# Substitutions in a minibinder against ribosomal protein uS9

The target was the bacterial small ribosomal subunit protein uS9.

Target sequence: MEELKTESINLEPIEKNYLEGIGRRKTAVARVRIYKNRSQEPFNIYINDVYYKNYFKSIELVKIVDAPLRKLKLQNLLRVTVKVKGGGFRGQAEATRLGLARAIVKLIPEAKTRLKRSGFLTRDPRVVERKKYGKKKARKSPQWHKR

Starting binder: NPSERRVRQVKEQLKSFLEVLARAEENGEENDEEDIGDALDVYAGIFAKMSIDMLKKILEFLKEQKPKYPPAVQEVIDKLIRSVERQIAEKERQ

Predicted structure:
Amino acid sequence: MEELKTESINLEPIEKNYLEGIGRRKTAVARVRIYKNRSQEPFNIYINDVYYKNYFKSIELVKIVDAPLRKLKLQNLLRVTVKVKGGGFRGQAEATRLGLARAIVKLIPEAKTRLKRSGFLTRDPRVVERKKYGKKKARKSPQWHKR
Amino acid sequence: NPSERRVRQVKEQLKSFLEVLARAEENGEENDEEDIGDALDVYAGIFAKMSIDMLKKILEFLKEQKPKYPPAVQEVIDKLIRSVERQIAEKERQ
């Protein structure tokens, strides 16, 4: 018991170990689980037990869903399963992208900044507009950037 | 052993990353330079949290892997090697 706490820095993805991220967009809710990909096939992604390119029939939606894997070149490393409900297909794809990005951050905390900068960690793509009204968070940096 | 497990995880991630790049080269596809740069920055963050002993193991792994890949991927491996070497030098500085 105690060894698990001191040594389990990362859940090694095996069949029964996964990391989970929840994403929401409008009325869509996606529960995303990532595992180690044990197959030779990249983009091992299943939505409601259907291969994601068959579930999301638009190339645009497919690109939304797999964007976090492409951005970090994780498509060979991770197998992804998603249970999604509610909303239309675009809302489901965006909810899935958010849930996937959140799960990836649990696996690779160092990826958070890049995923956030890409917009994959925001519920509403119009968050930029809200930051414009907002507050501050805007932040620090908009002006950027000095990198 | 947590240190060895972490090293194995990072090696596995690196190998998976390099294989993605190599597959794109094999298919005649260009790898997106911005995405490669973003991934390299993630690895730099990972390397910054590793001990000198762990980094030396990663360095040895990268040097061993380099000749197995096409020249375009070898350029990325060289960037990873330089990133690891910078971290080792920084940690040995004091």

All structures and binding effects described here were computed, not measured.

## 1. p.Glu19His + p.Arg23Met + p.Ile46Lys

Against the target, this variant was predicted to perform far worse than the starting design, our first reference. Binder Glu19 had grazed target Asn76, Arg23 had hydrogen-bonded to the target's Gln40 backbone and leaned on Pro42, and Ile46 had touched target Glu110. No reliable pose emerged, and the substitutions could not be judged separately.

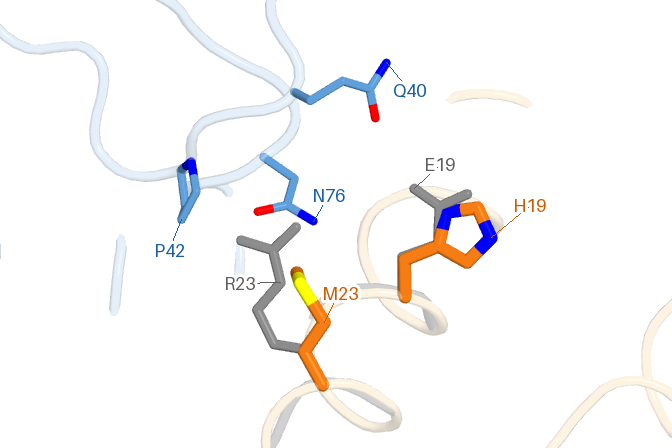
Old side chains (gray) and new (orange) for p.Arg23Met and p.Glu19His, overlaid on the earlier pose near target Gln40, Pro42 and Asn76 (blue). Each close-up shows one of several predicted models, with close polar atoms joined by dashes; the text follows the consensus of the predictions, so the two can differ.

## 2. p.Val20Leu + p.Arg23Tyr + p.Asp38Met

For this binder, the combination was predicted to hinder binding severely. Val20 had rested against target Lys73, Gln75 and Asn76, while Asp38 had formed salt bridges with target Lys71 and Arg114. Methionine cannot replace those charge pairs, but Arg23 changed too, and the uncertain pose left the cause open.

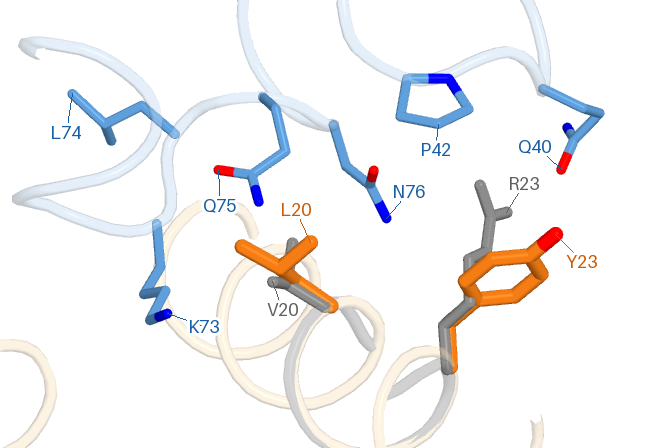
p.Val20Leu and p.Arg23Tyr overlaid on the earlier pose, near target Gln40, Pro42 and Lys73 to Asn76.

## 3. p.Gln13Asp

Adding p.Gln13Asp was expected to make binding much weaker. Gln13, in binder helix 1, had lain against target Leu77 and Ile108. The variant had no dependable pose, plausibly because a short carboxylate is costly to strip of water beside hydrophobic side chains.

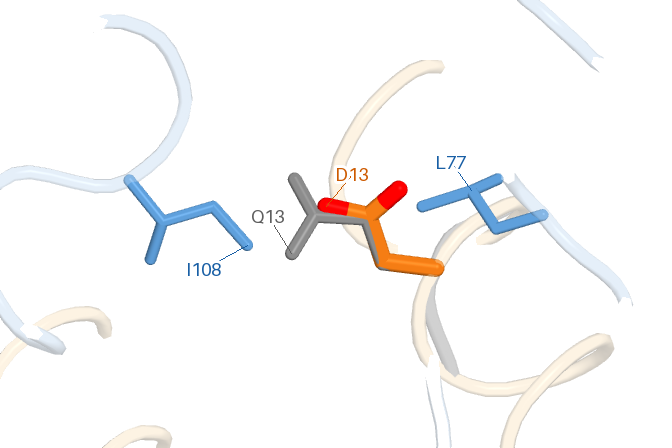
p.Gln13Asp overlaid on the earlier pose, beside target Leu77 and Ile108.

## 4. p.Gln9Phe

The p.Gln9Phe variant was predicted to outperform the reference, and replaced it. Gln9, a helical turn from position 13, had made no lasting target contact, whereas phenylalanine packed against target Glu12 and Leu107. The ring probably buried nonpolar surface that glutamine had left unused.

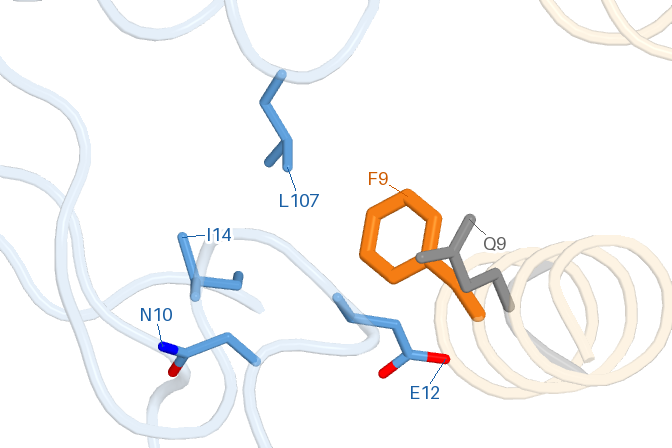
p.Gln9Phe with target Asn10, Glu12, Ile14 and Leu107.

## 5. p.Arg6Leu

For this binder, p.Arg6Leu was predicted to hinder binding badly. Arg6 had no persistent partner, and leucine gained a contact with target Ile9, so the contacts did not explain the loss.

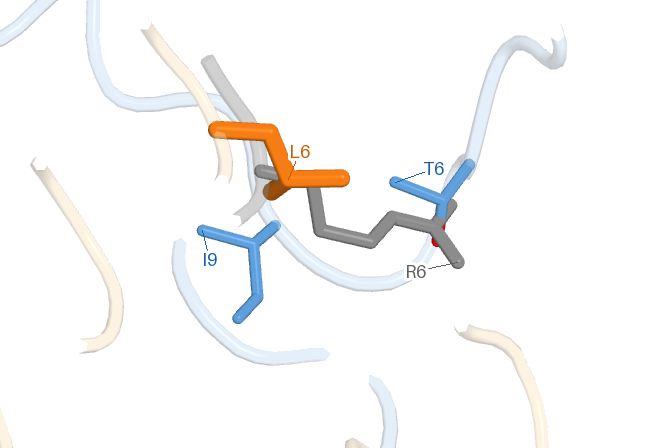
p.Arg6Leu with target Thr6 and Ile9.

## 6. p.Arg8Ala + p.Gln13Arg + p.Arg23Gln

Adding these substitutions was expected to weaken binding greatly, and no trustworthy pose was found. In the reference, Arg8 only brushed target Leu11, and Arg23 target Gln40 and Pro42. I suspected the charge placed at position 13, beside target Leu77 and Ile108, though it was not tested alone.

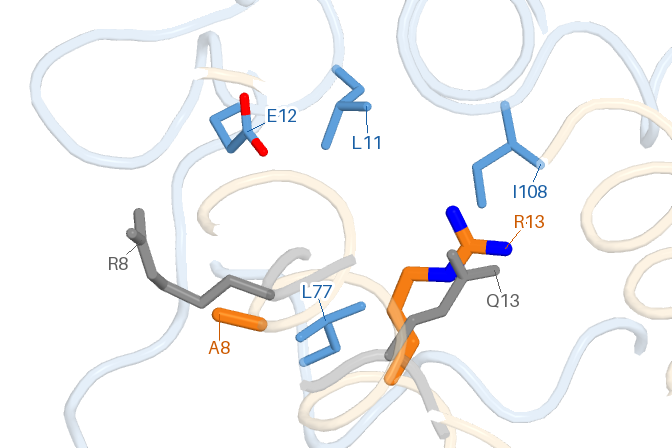
p.Gln13Arg and p.Arg8Ala with target Leu11, Glu12, Leu77 and Ile108.

## 7. p.Gln13Tyr

The p.Gln13Tyr variant performed on par with the reference in the prediction and was not retained. Tyrosine kept the contacts with target Leu77 and Ile108, reached Leu74 and hydrogen-bonded to the Leu72 backbone. The binder shifted, bringing its Phe9 against target Ile108. The site evidently accommodated a ring, although the added contacts brought no net gain.

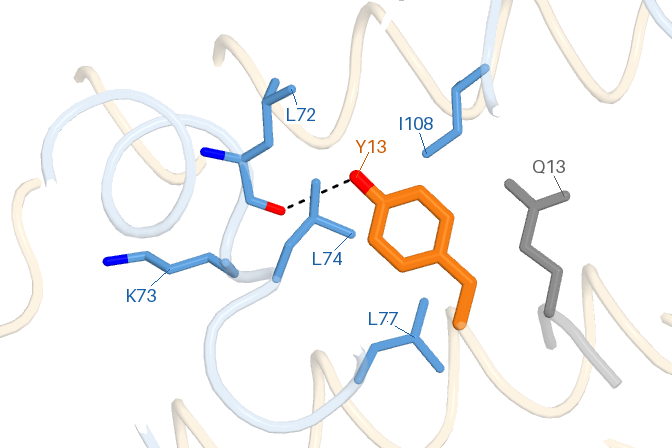
p.Gln13Tyr with target Leu72, Lys73, Leu74, Leu77 and Ile108.

## 8. p.Ala39Thr

For this binder, p.Ala39Thr was computed to be very damaging to binding. Ala39, in helix 2, had scarcely reached target Leu72; threonine hydrogen-bonded to the target's Lys71 backbone. That bond may not have repaid the desolvation of a polar group, and β-branching also suits helices poorly.

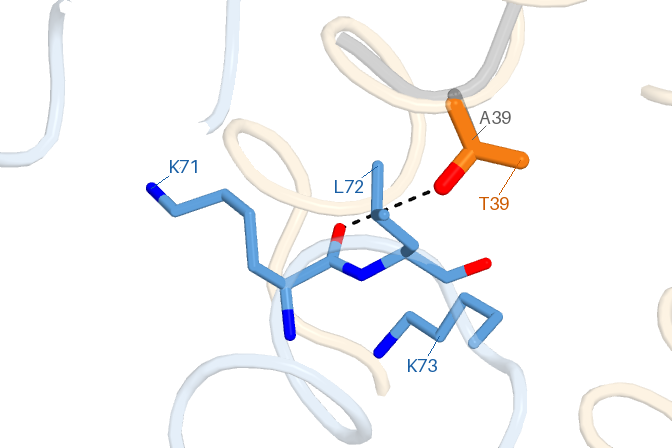
p.Ala39Thr with target Lys71, Leu72 and Lys73.

## 9. p.Gln13Trp + p.Val20Ala + p.Ile77Val

Adding this set was expected to make binding tighter, and it became the reference. Trp13 packed against target Ile9, Leu74 and Ile108 and hydrogen-bonded to the Leu72 backbone. Ala20 kept only target Lys73 of valine's partners, and binder position 77, in helix 4, remained out of contact.

The pose moved. Binder Phe9 traded target Leu107 for Ile9 and Leu11, and binder Arg5 paired with target Glu15. Binder Glu12 lost its salt bridge to target Lys36, and Ser16 its packing on target Leu77. An indole, with its broad nonpolar face and NH donor, seemed well suited to this site, but the gain belonged to the set as a whole.

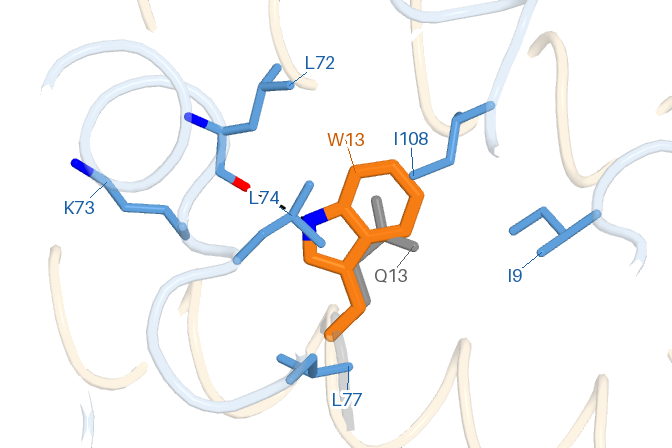
p.Gln13Trp, with the old binder overlaid on the new pose, among target Ile9, Leu72, Leu74, Leu77 and Ile108.

## 10. p.Glu34Asp

Against the target, the p.Glu34Asp variant was predicted to match the reference, which stayed. Neither acid engaged the target consistently, and the charge of helix 2 was preserved.

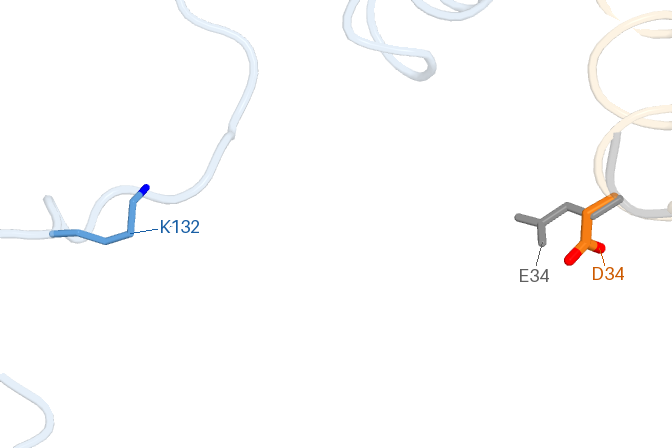
p.Glu34Asp with target Lys132.

## 11. p.Asp35Glu + p.Asp38Glu + p.Ile46Met

For this binder, the combination was predicted to be binding-neutral and was not kept. Glu35 preserved the salt bridges to target Lys71 and Arg114 and added a hydrogen bond from its backbone to Arg114. Position 38 switched its salt bridge from target Arg117 to Arg114. Met46 kept target Ile9 but exchanged Glu110 for Ser8, while binder Arg5 lost its charge pairing with target Glu15. The target's long basic side chains apparently accommodated either length of acid.

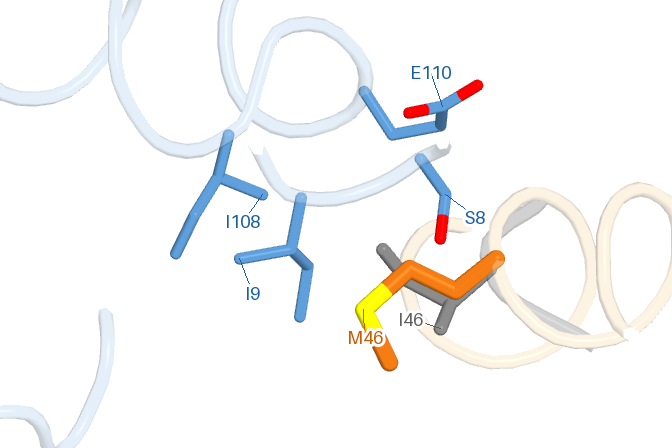
p.Ile46Met with target Ser8, Ile9, Ile108 and Glu110.

## 12. p.Arg23Leu

Adding p.Arg23Leu was expected to leave binding much the same, so the reference stood. Arg23 by then only skimmed target Gln75, and leucine found no regular partner. In this pose the position seemed dispensable.

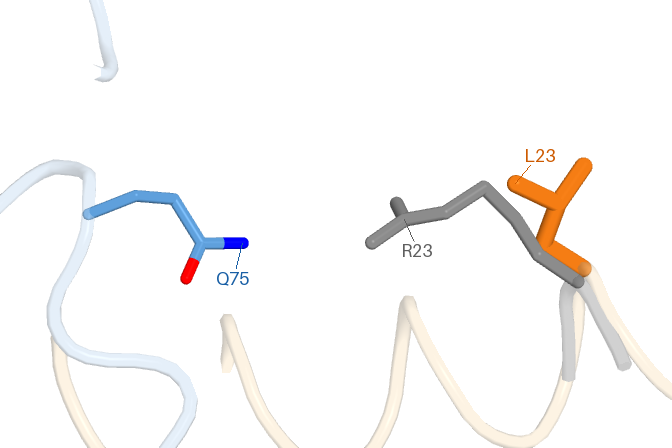
p.Arg23Leu with target Gln75.

## 13. p.Phe9Leu + p.Glu12Leu + p.Ser16Asp

This variant was predicted to perform far below the reference, without a credible pose. Phe9 had covered target Ile9, Leu11 and Leu77, binder Glu12 had touched that same Leu77, and Ser16 had hydrogen-bonded to the target's Lys73 backbone. Losing the ring or the hydroxyl could have mattered, but neither was isolated.

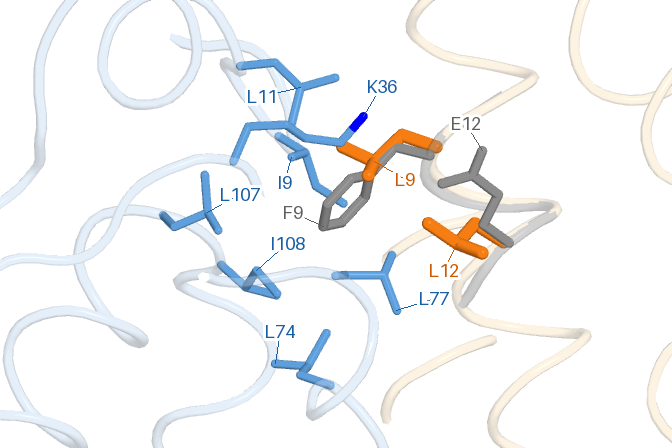
p.Phe9Leu and p.Glu12Leu overlaid on the earlier pose, near target Ile9, Leu11, Lys36 and Leu77.

## 14. p.Ala39Arg

For this binder, p.Ala39Arg was predicted to hinder binding strongly. Alanine had just grazed target Arg114. Arginine hydrogen-bonded to the target's Lys71 backbone and packed against Leu72 and Lys73, bringing its charge close to that lysine's. Binder Asp38 gained a salt bridge to target Arg114, but Arg5 lost its bridge to target Glu15 and Val42 left target Ala111. As with threonine, a polar group seemed unwelcome, here probably compounded by repulsion.

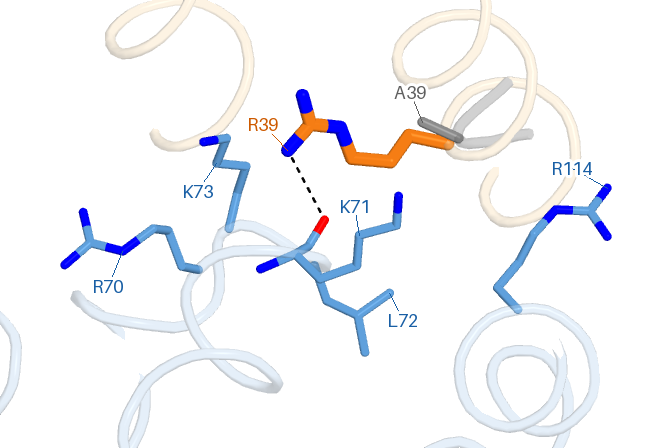
p.Ala39Arg with target Arg70 to Lys73 and Arg114.

## 15. p.Asp35Glu + p.Ala39Leu + p.Lys49Arg

Adding these substitutions was expected to make little difference to binding, and they were not carried forward. Glu35 kept its salt bridge to target Lys71, while the one to Arg114 passed to binder Asp38. Arg49, like lysine, touched target Ser8 and paired with Glu110. Leu39 packed against target Leu72 and Lys73, suggesting that bulk alone had not been the trouble there, although its companions could have masked a cost.

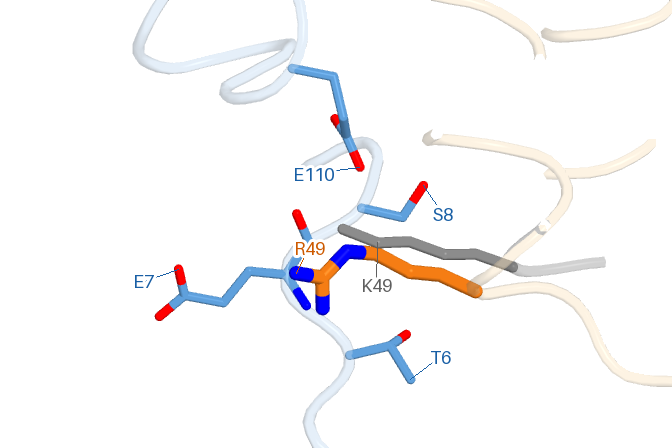
p.Lys49Arg with target Thr6, Glu7, Ser8 and Glu110.

## 16. p.Asn1Ser + p.Trp13Tyr + p.Glu90Lys

This variant was predicted to perform worse than the reference. Binder positions 1 and 90 made no stable target contact before or after. Tyr13 kept the hydrogen bond to the target's Leu72 backbone but touched Leu77 in place of Ile9. The pose shifted, returning binder Phe9 to target Leu107 and binder Glu12 to target Lys36. Binder Arg5 lost its bridge to target Glu15, and Ser16 its bond to the target's Lys73 backbone. This pointed to tryptophan supporting the better pose, without excluding effects of the other substitutions.

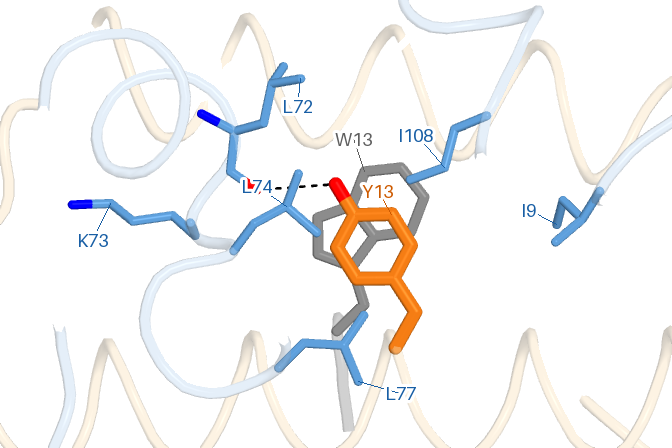
p.Trp13Tyr with target Ile9, Leu72, Leu74, Leu77 and Ile108.

## 17. p.Phe9Ile + p.Ser16Thr + p.Ala20Leu

For this binder, the combination was predicted to hinder binding drastically, leaving no convincing pose. It removed the Phe9 ring from target Ile9, Leu11 and Leu77 and enlarged both Ser16 and Ala20, which had rested on target Lys73. Lost packing and crowding were both plausible causes.

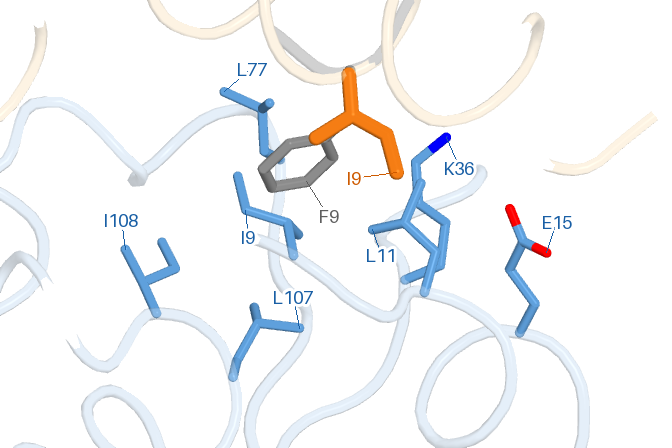
p.Phe9Ile overlaid on the earlier pose, near target Ile9, Leu11, Leu77 and Leu107.

## What the target wanted from a binder

The best design was variant 9, carrying p.Gln9Phe + p.Gln13Trp + p.Val20Ala + p.Ile77Val. It was predicted to bind far better than the start, with a confidently modelled interface.

Final binder: NPSERRVRFVKEWLKSFLEALARAEENGEENDEEDIGDALDVYAGIFAKMSIDMLKKILEFLKEQKPKYPPAVQEVVDKLIRSVERQIAEKERQ

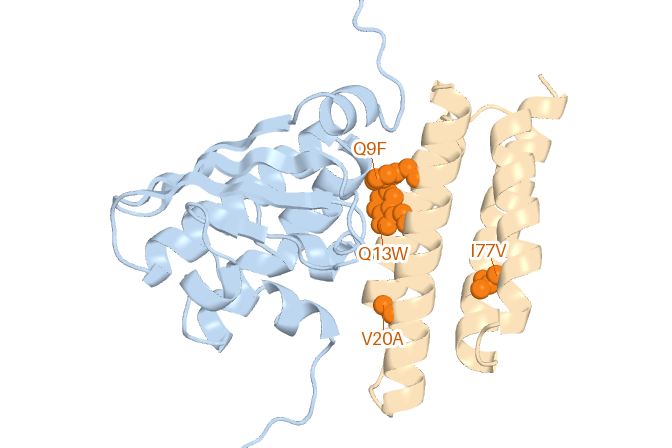
The final complex, with the target pale blue, the binder pale orange and side chains differing from the start as orange spheres.

On binder helix 1, the predictions favored Phe9 and Trp13 over the hydrophobic surface formed by target Ile9, Leu11, Leu74, Leu77 and Ile108, with position 13 also hydrogen-bonding to the target's Leu72 backbone. Small residues at 16 and 20 flanked Phe17 against target Lys73. Binder Arg5 and Arg6 paired with target Glu15 and Glu7, the latter pairing a possible reason why leucine at 6 fared poorly.

On helix 2, they favored complementary charge: acids of either length at 35 and 38 facing target Lys71, Arg114 and Arg117, and lysine or arginine at 49 facing target Glu110. Between them, nonpolar Val42 and Ile46 covered target Ile9, Glu110, Ala111 and Arg114.

The predictions argued against aspartate at 13, threonine or arginine at 39, and leucine at 6. Arginine at 13, aliphatic residues at 9, leucine at 20 and methionine at 38 were also suspect, though seen only in combinations. Extra contacts alone did not guarantee better predicted binding.